Q: The target is an F5/8 type C domain-containing protein from Stentor coeruleus, and the binder is a small three-helix protein.

Target sequence: MYLPKKCLAIGNTCVNNYYYQVKSFDVKPWPPDRGKNITIDMGGVFHQSVTVADIGIGQSINNQSWKYSTVTVNQAFSNGESHTFSTAIPAGSDPGSYYIQYSLKGLSDIFIACWSFEYQLS

Starting binder, the first baseline: VSEKELEMMILNELDYRMLELMQEAWSRGSKRAIRVIRKLQRALAENGGVLSVETMEKYVRLFEEALAQ

Predicted starting complex, target first:
Amino acid sequence: MYLPKKCLAIGNTCVNNYYYQVKSFDVKPWPPDRGKNITIDMGGVFHQSVTVADIGIGQSINNQSWKYSTVTVNQAFSNGESHTFSTAIPAGSDPGSYYIQYSLKGLSDIFIACWSFEYQLS
Amino acid sequence: VSEKELEMMILNELDYRMLELMQEAWSRGSKRAIRVIRKLQRALAENGGVLSVETMEKYVRLFEEALAQ
Repeated sequence: MYLPKKCLAIGNTCVNNYYYQVKSFDVKPWPPDRGKNITIDMGGVFHQSVTVADIGIGQSINNQSWKYSTVTVNQAFSNGESHTFSTAIPAGSDPGSYYIQYSLKGLSDIFIACWSFEYQLS
Repeated sequence: VSEKELEMMILNELDYRMLELMQEAWSRGSKRAIRVIRKLQRALAENGGVLSVETMEKYVRLFEEALAQ
């Protein structure tokens, strides 16, 4: 059985890590299965005390219109606290190139964290 | 408003701007802009994940220039 070379993290940061430093980002199953859910697990450490209001999820298929959804968190975190955010979303039903942005938003439009990743569906 | 609070507000706006530019780079498949993204990512890693306002403004400008080509 061929196994791909181990990847320490899937995807890349979208922004500055002033509030929350991402330490791990995992997507399961990997690669995603068409028509099935994927689970996103983003782990990290807060560098400032902040309330996370929402997780924002943006999805684009084949460089086309963006689909947005949110998950309410409404939880305060302390400076130095570690926390893993876990969200399940559909991987998609159509073949193509997928680009996902997974973000944490605070109160008053504070942009806490952002991670993006991409995958292909056949 | 303290000087630190003002700095954090500016960094917050630059993060939103960078997100817009990354979305555009993806939509266009811009090789030059993707190279700027990788330079930014390396700079973040080398500086503990936080860059100054001046450095972030520099990267936004480099990104905008890459997309203009």

Structures and binding changes alike are computed, by a model that judges predicted interfaces; nothing here is measured. In the first trial, the baseline takes D15N, M22K, S27A and L62E together. Real talk, is that bad news for binding?

A: No, it's neutral news: predicted binding stays about the same, and the baseline is kept. The first three mutations sit on helix 1 and L62E on helix 3. D15N removes a negative charge, M22K swaps a greasy side chain for a positive one, S27A drops a hydroxyl, and L62E brings in a negative charge. Neither design settles into a pose that can be trusted, so no contacts are available to explain the result.

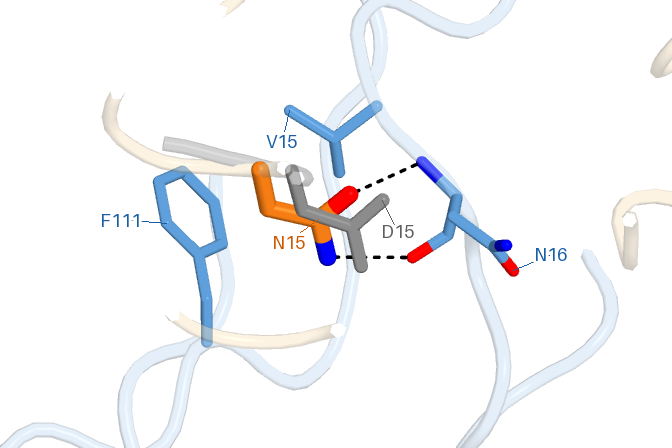
Binder mutation D15N in close-up, with the old side chain gray, the new one orange, and target residues V15, N16 and F111 blue. Each close-up shows one of several predicted models, with close polar atoms joined by dashes; the text goes by what most predictions agree on, which may be fewer bonds.

Q: The next trial puts K4V, L11A, N12D and D15Y on that same baseline, all on helix 1. Is this variant a poorer binder of the target than the baseline?

A: Yes, a poorer binder by prediction, so the baseline stays. K4V removes a positive charge, L11A trims a greasy side chain, N12D adds a negative charge, and D15Y trades a negative charge for a large aromatic ring. There is still no reliable pose before or after, so the contacts can't say which of the four does the harm.

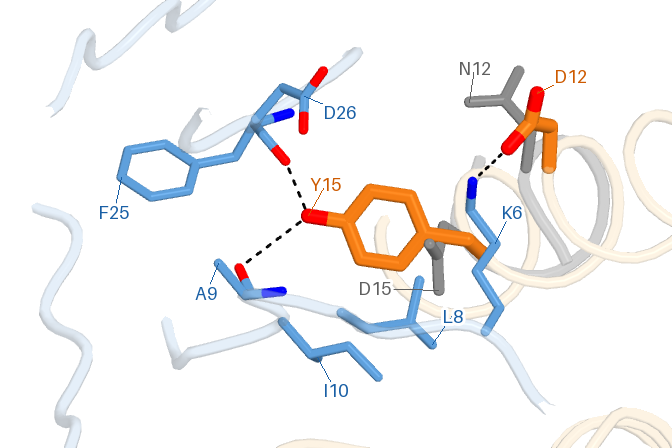
Binder mutations D15Y and N12D, with the old binder laid onto the new pose and target residues K6, L8, A9, I10, F25 and D26 drawn.

Q: Thinking about W26R on helix 1 and G49Q in the loop before helix 3. Worth it?

A: Probably, yes. A large gain in binding is predicted, and this variant becomes the baseline. The model now has a pose it trusts. Binder R26 lies against target N63 and Y99 and forms a salt bridge with target E118. Binder Q49 nestles among target T13, N17, Q21 and V22; its side chain hydrogen-bonds to N17 and to the backbone of V22, and the two backbones bond at N17. Arginine's positive charge plausibly suits E118, but the two mutations came together, so neither can claim the gain.

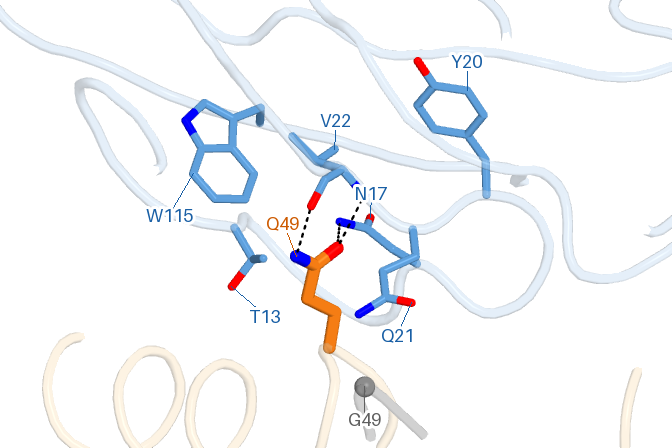
Binder mutation G49Q beside target residues T13, N17, Y20, Q21, V22 and W115.

Q: From that new baseline, a trial makes M8I, D15N, L19I and S27A, all on helix 1. Will the target be bound less tightly?

A: No, more tightly, according to the model, and this variant becomes the baseline. Binder I8 keeps M8's contact with target Y18 but loses Y19. N15 still touches target V15, N16 and F111 and still bonds to N16's backbone, though D15's bond to N16's side chain is gone. I19 keeps V15 and F111 and adds C14. At position 27 a backbone hydrogen bond to target Q64 gives way to a light touch on N63. Elsewhere, binder Q23 gains a bond to target Q101, while M18 and L44 lose contacts. With gains and losses this mixed, the contacts don't clearly explain the improvement.

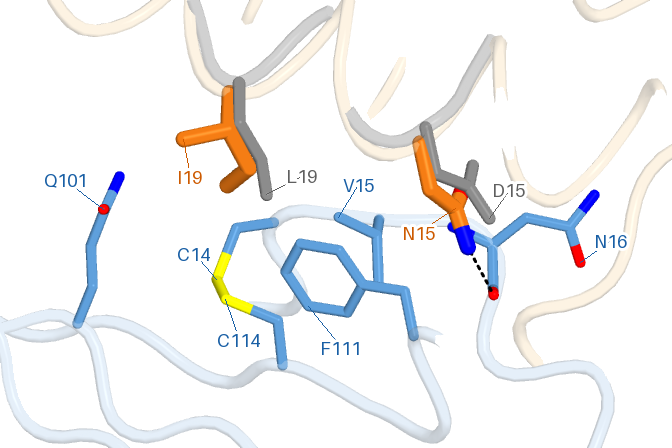
Binder mutations D15N and L19I near target residues C14, V15, N16, Q101, F111 and C114.

Q: Now M22Q on helix 1 with L62E on helix 3. Classify the variant as affinity-enhancing, affinity-reducing, or neutral toward the target.

A: Neutral, by prediction, so the baseline stays. Binder M22 rests against target C14; Q22 instead hydrogen-bonds to C14's backbone. Position 62 has no lasting contact with the target either way. Trading a greasy contact for a polar one at the same residue may simply balance out.

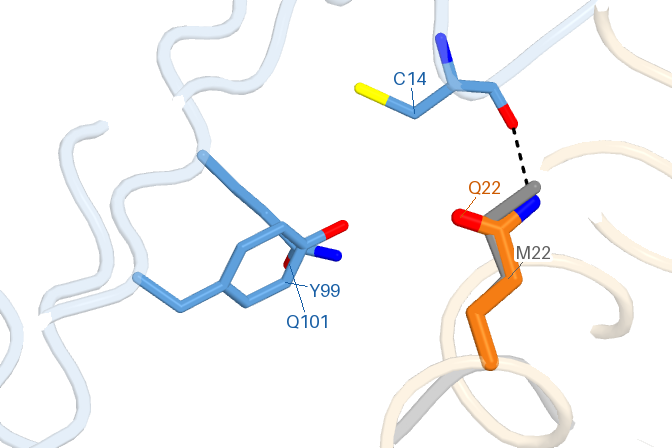
Binder mutation M22Q with target residues C14, Y99 and Q101.

Q: The next trial makes E13K and M22Q on helix 1, and M56Y and L62E on helix 3. Real talk, is that bad news for binding?

A: No, good news: binding is predicted to rise, and this variant becomes the baseline. Binder Q22 both touches target C14 and bonds to its backbone. M56 already leans on target N16; Y56 does too, and adds a hydrogen bond to N16's backbone. Positions 13 and 62 stay clear of the target, while L11 picks up N16 and Y18. Since M22Q with L62E alone came out neutral, the gain seems to depend on E13K, M56Y or both. Tyrosine's hydroxyl, which methionine lacks, is a plausible contributor.

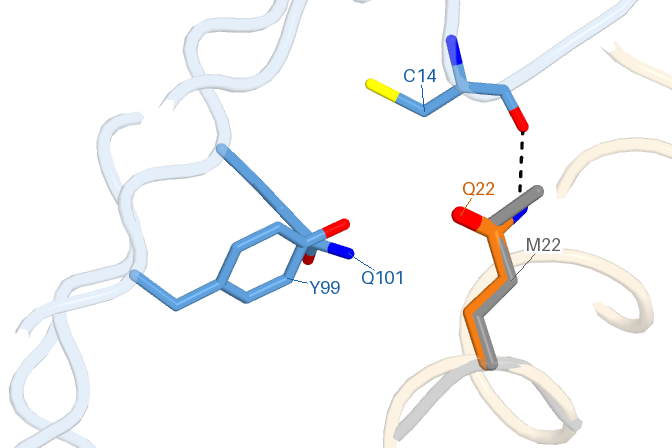
Binder mutation M22Q, again with target residues C14, Y99 and Q101.

Q: On that baseline, take L11I, I19K and R26N on helix 1, plus Q41M on helix 2. Is this variant a poorer binder than the baseline?

A: Yes, a far poorer binder is predicted, and the baseline stays. The reliable pose disappears altogether. At stake are L11's contacts with target N16 and Y18, I19's with V15, Q101 and F111, R26's salt bridge with E118 and its hold on N63 and Y99, and Q41's contact with N12 and bond to T13's backbone. Lysine's charge may sit badly where I19 meets greasy V15 and F111, but four mutations changed at once and the blame can't be divided.

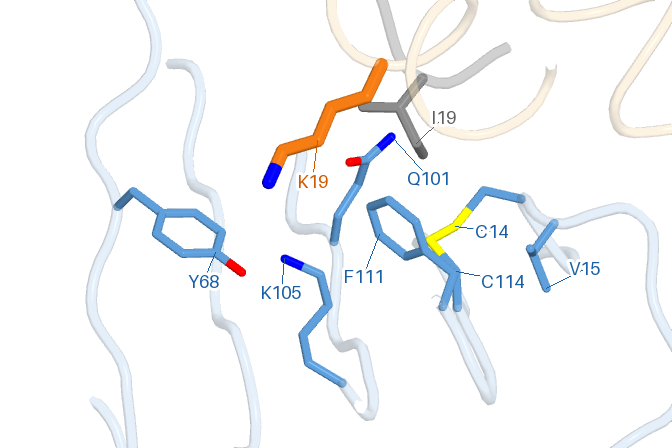
Binder mutation I19K near target residues C14, V15, Y68, Q101, K105, F111 and C114.

Q: Thinking about I19T, R26F and A27Y on helix 1, with Y56F on helix 3. Worth it?

A: Probably not; binding is predicted to fall sharply, so the baseline stays. Binder T19 gives up target V15 but touches C14, F111 and C114, and its backbone bonds to Q101. F26 still lies against target Y99 and E118, without the salt bridge or the hold on N63. Y27 rests on Q64 and S65 in place of A27's backbone bond to Q64. F56 loses N16 entirely. Binder Q23, Q41 and Q49 each lose a hydrogen bond, outweighing new ones from N15. Phenylalanine has no charge to offer E118, a likely part of the cost, though the mutations aren't separated.

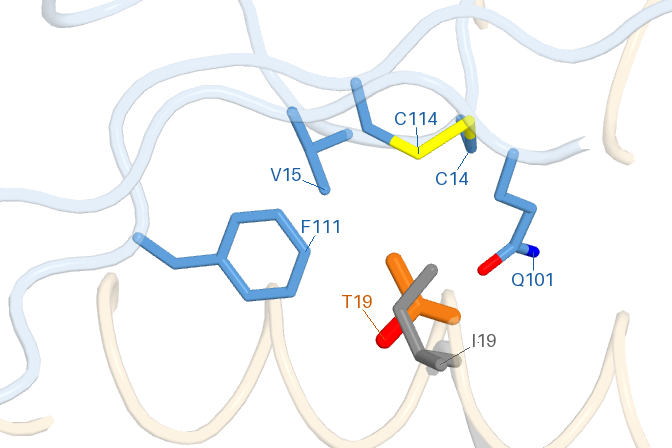
Binder mutation I19T with target residues C14, V15, Q101, F111 and C114.

Q: Next come N12Y and M18I on helix 1, R38N on helix 2 and Y56K on helix 3. Will the target be bound less tightly?

A: Yes, far less tightly, the model expects, and the baseline stays. Binder N12 touches target I110 and hydrogen-bonds to the backbones of D109 and F111; Y12 leans on D109 and I110 but makes neither bond. I18 gains target V15, where M18 only grazes C14. K56 keeps its contact with N16 but not the backbone bond. Position 38 is away from the interface. L11 loses N16 and Y18, and Y16 loses K105. Tyrosine is much bulkier than asparagine and may crowd position 12, but Y56K could matter as well.

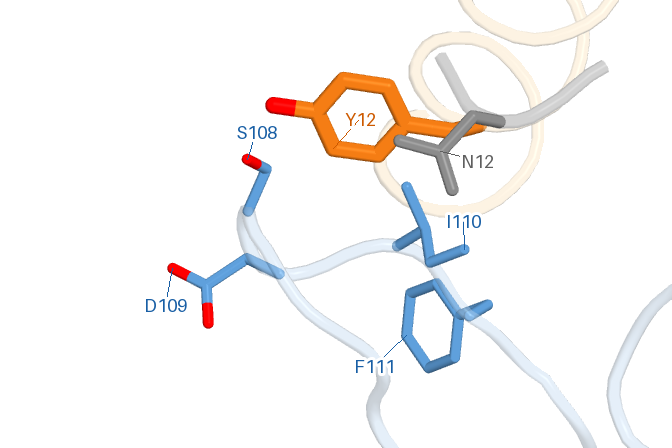
Binder mutation N12Y facing target residues S108, D109, I110 and F111.

Q: Now I19V on helix 1 and L51I in the loop before helix 3. Classify the variant as affinity-enhancing, affinity-reducing, or neutral.

A: Neutral: predicted binding is about the same, and the baseline stays. Binder V19 keeps target F111 but gives up V15 and Q101. I51 keeps the backbone hydrogen bond to target N16 that L51 makes. Both swaps exchange one greasy side chain for another of similar character, which may be why so little changes.

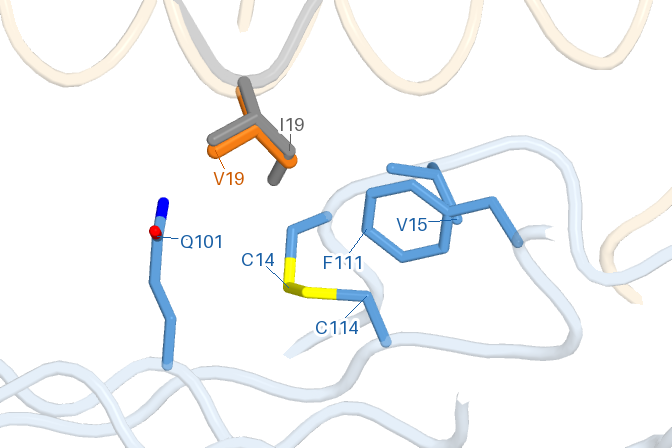
Binder mutation I19V with target residues C14, V15, Q101, F111 and C114.

Q: A trial pairs N12F on helix 1 with L44V on helix 2. Real talk, is that bad news for binding?

A: Yes, binding suffers badly in the prediction, and the baseline stays. Binder F12 lies against target Y19, I110 and F111, but N12's bonds to the backbones of D109 and F111 are gone. V44 still touches T13, as L44 does. Nearby, Y16 loses K105 and its bond to D109's backbone. Phenylalanine's side chain can't hydrogen-bond as asparagine's does, which probably hurts here, though L44V isn't ruled out.

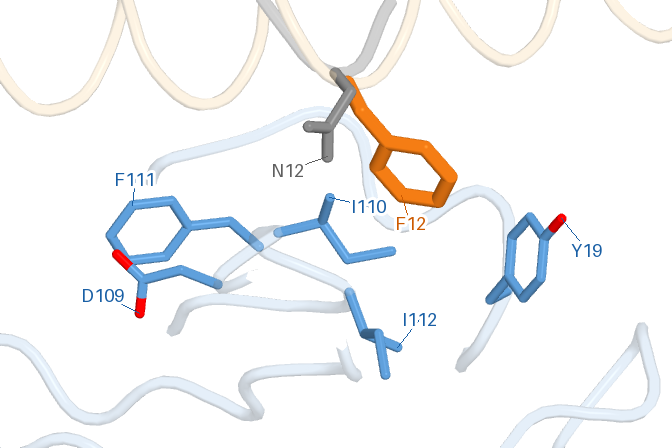
Binder mutation N12F among target residues Y19, D109, I110, F111 and I112.

Q: I19V on helix 1 again, this time with L51F in the loop. Is this variant a poorer binder than the baseline?

A: Yes, a far poorer one by prediction, so the baseline stays. I19V came out neutral beside L51I, which points to L51F as the problem. Binder V19 again keeps only target F111. F51 loses the backbone bond to target N16 and merely grazes that residue, while neighboring Q49 loses both its bonds to N17 and its contact with Q21. The larger aromatic ring may not fit this loop.

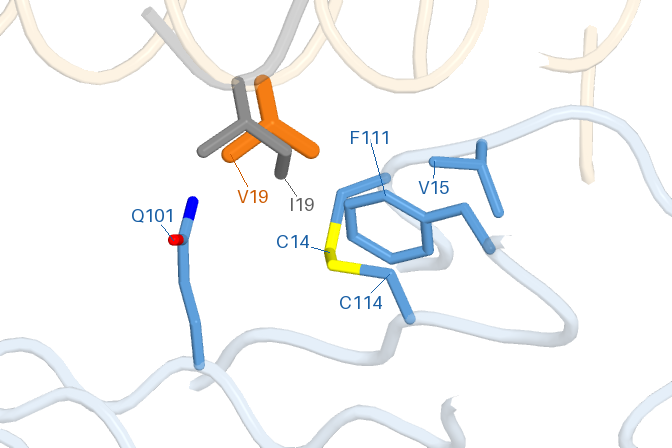
Binder mutation I19V, shown with target residues C14, V15, Q101, F111 and C114.

Q: Thinking about I8A and N15L on helix 1, L44I on helix 2 and Q49E in the loop. Worth it?

A: Probably not; a steep fall in binding is predicted, and the baseline stays. Binder Q49's contacts with target N17, Q21 and V22 vanish, hydrogen bonds included, leaving E49 a light touch on N16. L15 rests on V15, Y18 and F111 but loses N15's bond to N16's backbone. I44 gains V15 and N16 alongside T13, and A8 drops a faint contact with Y19. Glutamate's negative charge may suit this spot less than glutamine's neutral amide, though N15L could share the blame.

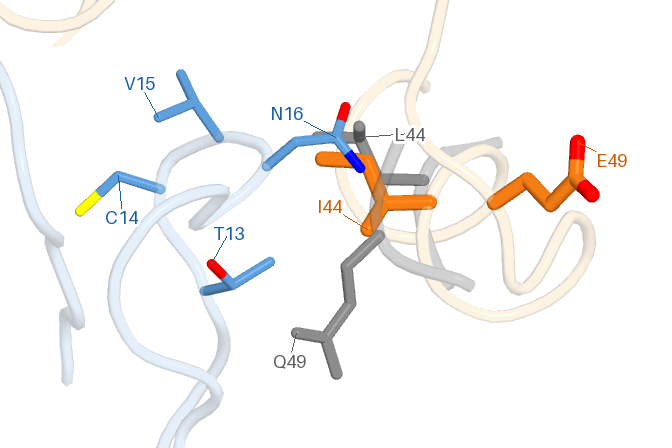
Binder mutations Q49E and L44I, with the old binder laid onto the new pose and target residues T13, C14, V15 and N16 drawn.

Q: Now N12T, Y16P and Q22N on helix 1, with R38I on helix 2. Will the target be bound less tightly?

A: Yes, much less tightly, the model predicts, and the baseline stays. Binder Y16 touches target K105, D109 and F111 and bonds to D109's backbone; P16 keeps only F111. T12 just brushes I110, with both of N12's backbone bonds lost. N22 bonds to Y99 instead of holding C14. Position 38 again makes no contact. Proline tends to disrupt a helix, a likely contributor, though the trial can't isolate it.

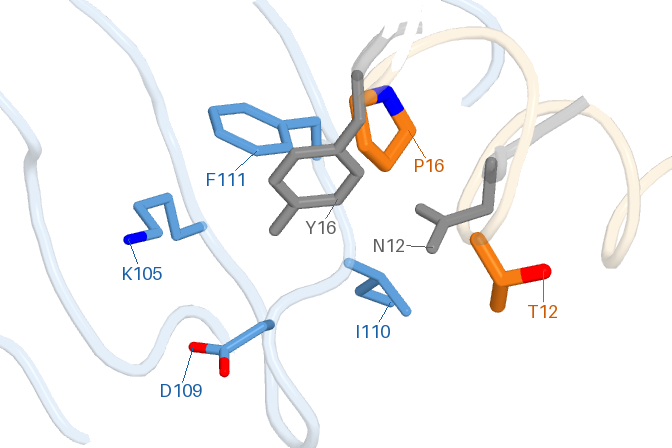
Binder mutations Y16P and N12T near target residues K105, D109, I110 and F111.

Q: Next, Y16R on helix 1 with G48S in the loop. Classify the variant as affinity-enhancing, affinity-reducing, or neutral.

A: Affinity-reducing, and strongly so by prediction; the baseline stays. Binder R16 keeps the bond to target D109's backbone and the contact with F111, and gains a salt bridge with D109, but loses K105. N12 drops its bonds to the backbones of D109 and F111 for one to Y19. S48 grazes Q21 just as G48 does. Arginine's positive charge near the likewise positive K105 may offset what the salt bridge offers.

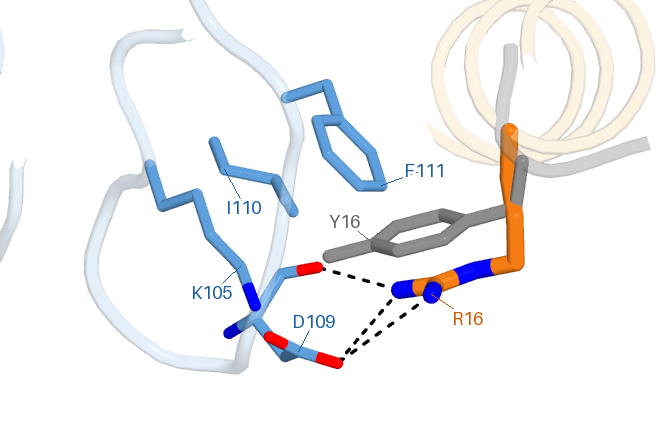
Binder mutation Y16R with target residues K105, D109, I110 and F111.

Q: Y16R also appears with K4D, L11F and Q23Y, all on helix 1. Real talk, is that bad news for binding?

A: Yes, binding suffers heavily in the prediction, and the baseline stays. This time binder R16 bonds only to the backbone of target S108, with no salt bridge. F11 keeps L11's contacts with N16 and Y18. Y23 stays on W66 and bonds to it through its own backbone, but loses Q23's bonds to Y68 and Q101. D4 gives up a faint touch on Y18. N12 again loses its two backbone bonds. Losing the aromatic ring at 16 is a plausible common thread with the previous trial, though Q23Y may add to the harm.

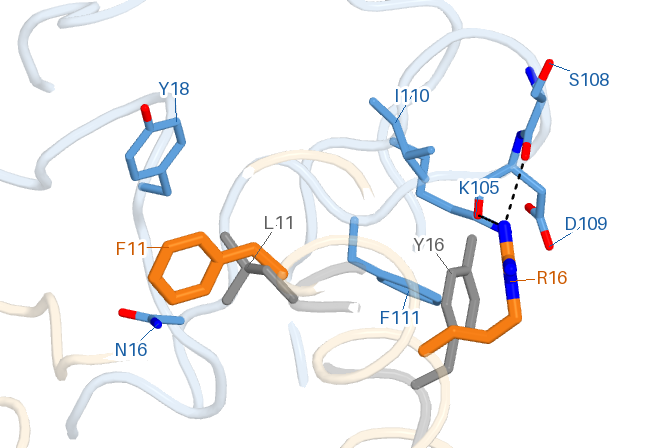
Binder mutations Y16R and L11F near target residues N16, Y18, K105, S108, D109, I110 and F111.

Q: Now L11A and R26Y on helix 1, with Q49G and V50T in the loop. Is this variant a poorer binder than the baseline?

A: Yes, a far poorer binder is predicted, and the baseline stays. Binder G49 retains only the backbone-to-backbone bond with target N17. Y26 touches S60, N63, W66 and Y99 and gains backbone bonds with Q64 and S65, yet the salt bridge with E118 is gone. A11 keeps Y18 but not N16, and T50 rests on Y18. Glycine has no side chain to replace glutamine's bonds, which probably costs binding, but R26Y and L11A may matter too.

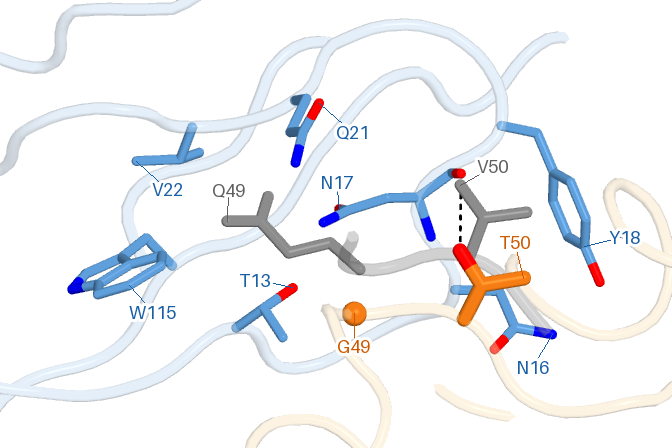
Binder mutations Q49G and V50T with target residues T13, N16, N17, Y18, Q21, V22 and W115.

Q: Which design is the overall best, then?

A: The baseline set by the trial with E13K, M22Q, M56Y and L62E. It is predicted to bind far better than the start, through an interface the model is confident in.

Final binder: VSEKELEIMILNKLNYRMIELQQEARARGSKRAIRVIRKLQRALAENGQVLSVETYEKYVREFEEALAQ

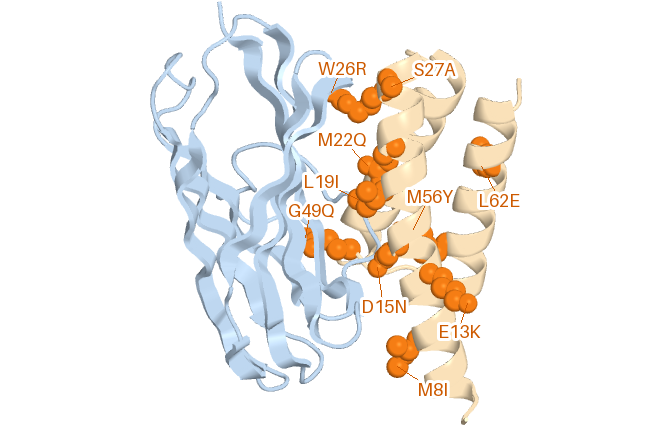
The whole final complex, with the target pale blue, the binder pale orange, and the side chains that differ from the start shown as orange spheres.

Q: What does this target want from a binder?

A: The predictions favor a helix 1 that mixes polar and greasy side chains, backed by a well-fitted loop. At position 26, arginine pairs with target E118; asparagine, phenylalanine and tyrosine all appear in variants that fall far behind. At 12, asparagine reaches the backbones of D109 and F111, and every replacement tried there sits in a losing group. At 16, tyrosine spans K105, D109 and F111; arginine loses in both its trials, even with a salt bridge to D109.

Position 19 wants a modest greasy side chain against F111: isoleucine serves, valine is tolerated, and lysine and threonine appear only in losing groups. At 15, asparagine bonds to N16's backbone, and at 22, glutamine does the same at C14, though methionine does about as well there. In the loop, glutamine at 49 holds N17 and V22, while glutamate and glycine give up most of that. Leucine or isoleucine suits 51, and phenylalanine is best avoided. On helix 3, tyrosine at 56 adds a bond to N16's backbone that phenylalanine and lysine lack.

Most of these mutations were tried in groups, so the case against any single one is suggestive, strongest for phenylalanine at 51. The broader lesson is that extra contact, or even a new salt bridge, doesn't make up in these predictions for losing well-placed hydrogen bonds to the target's backbone.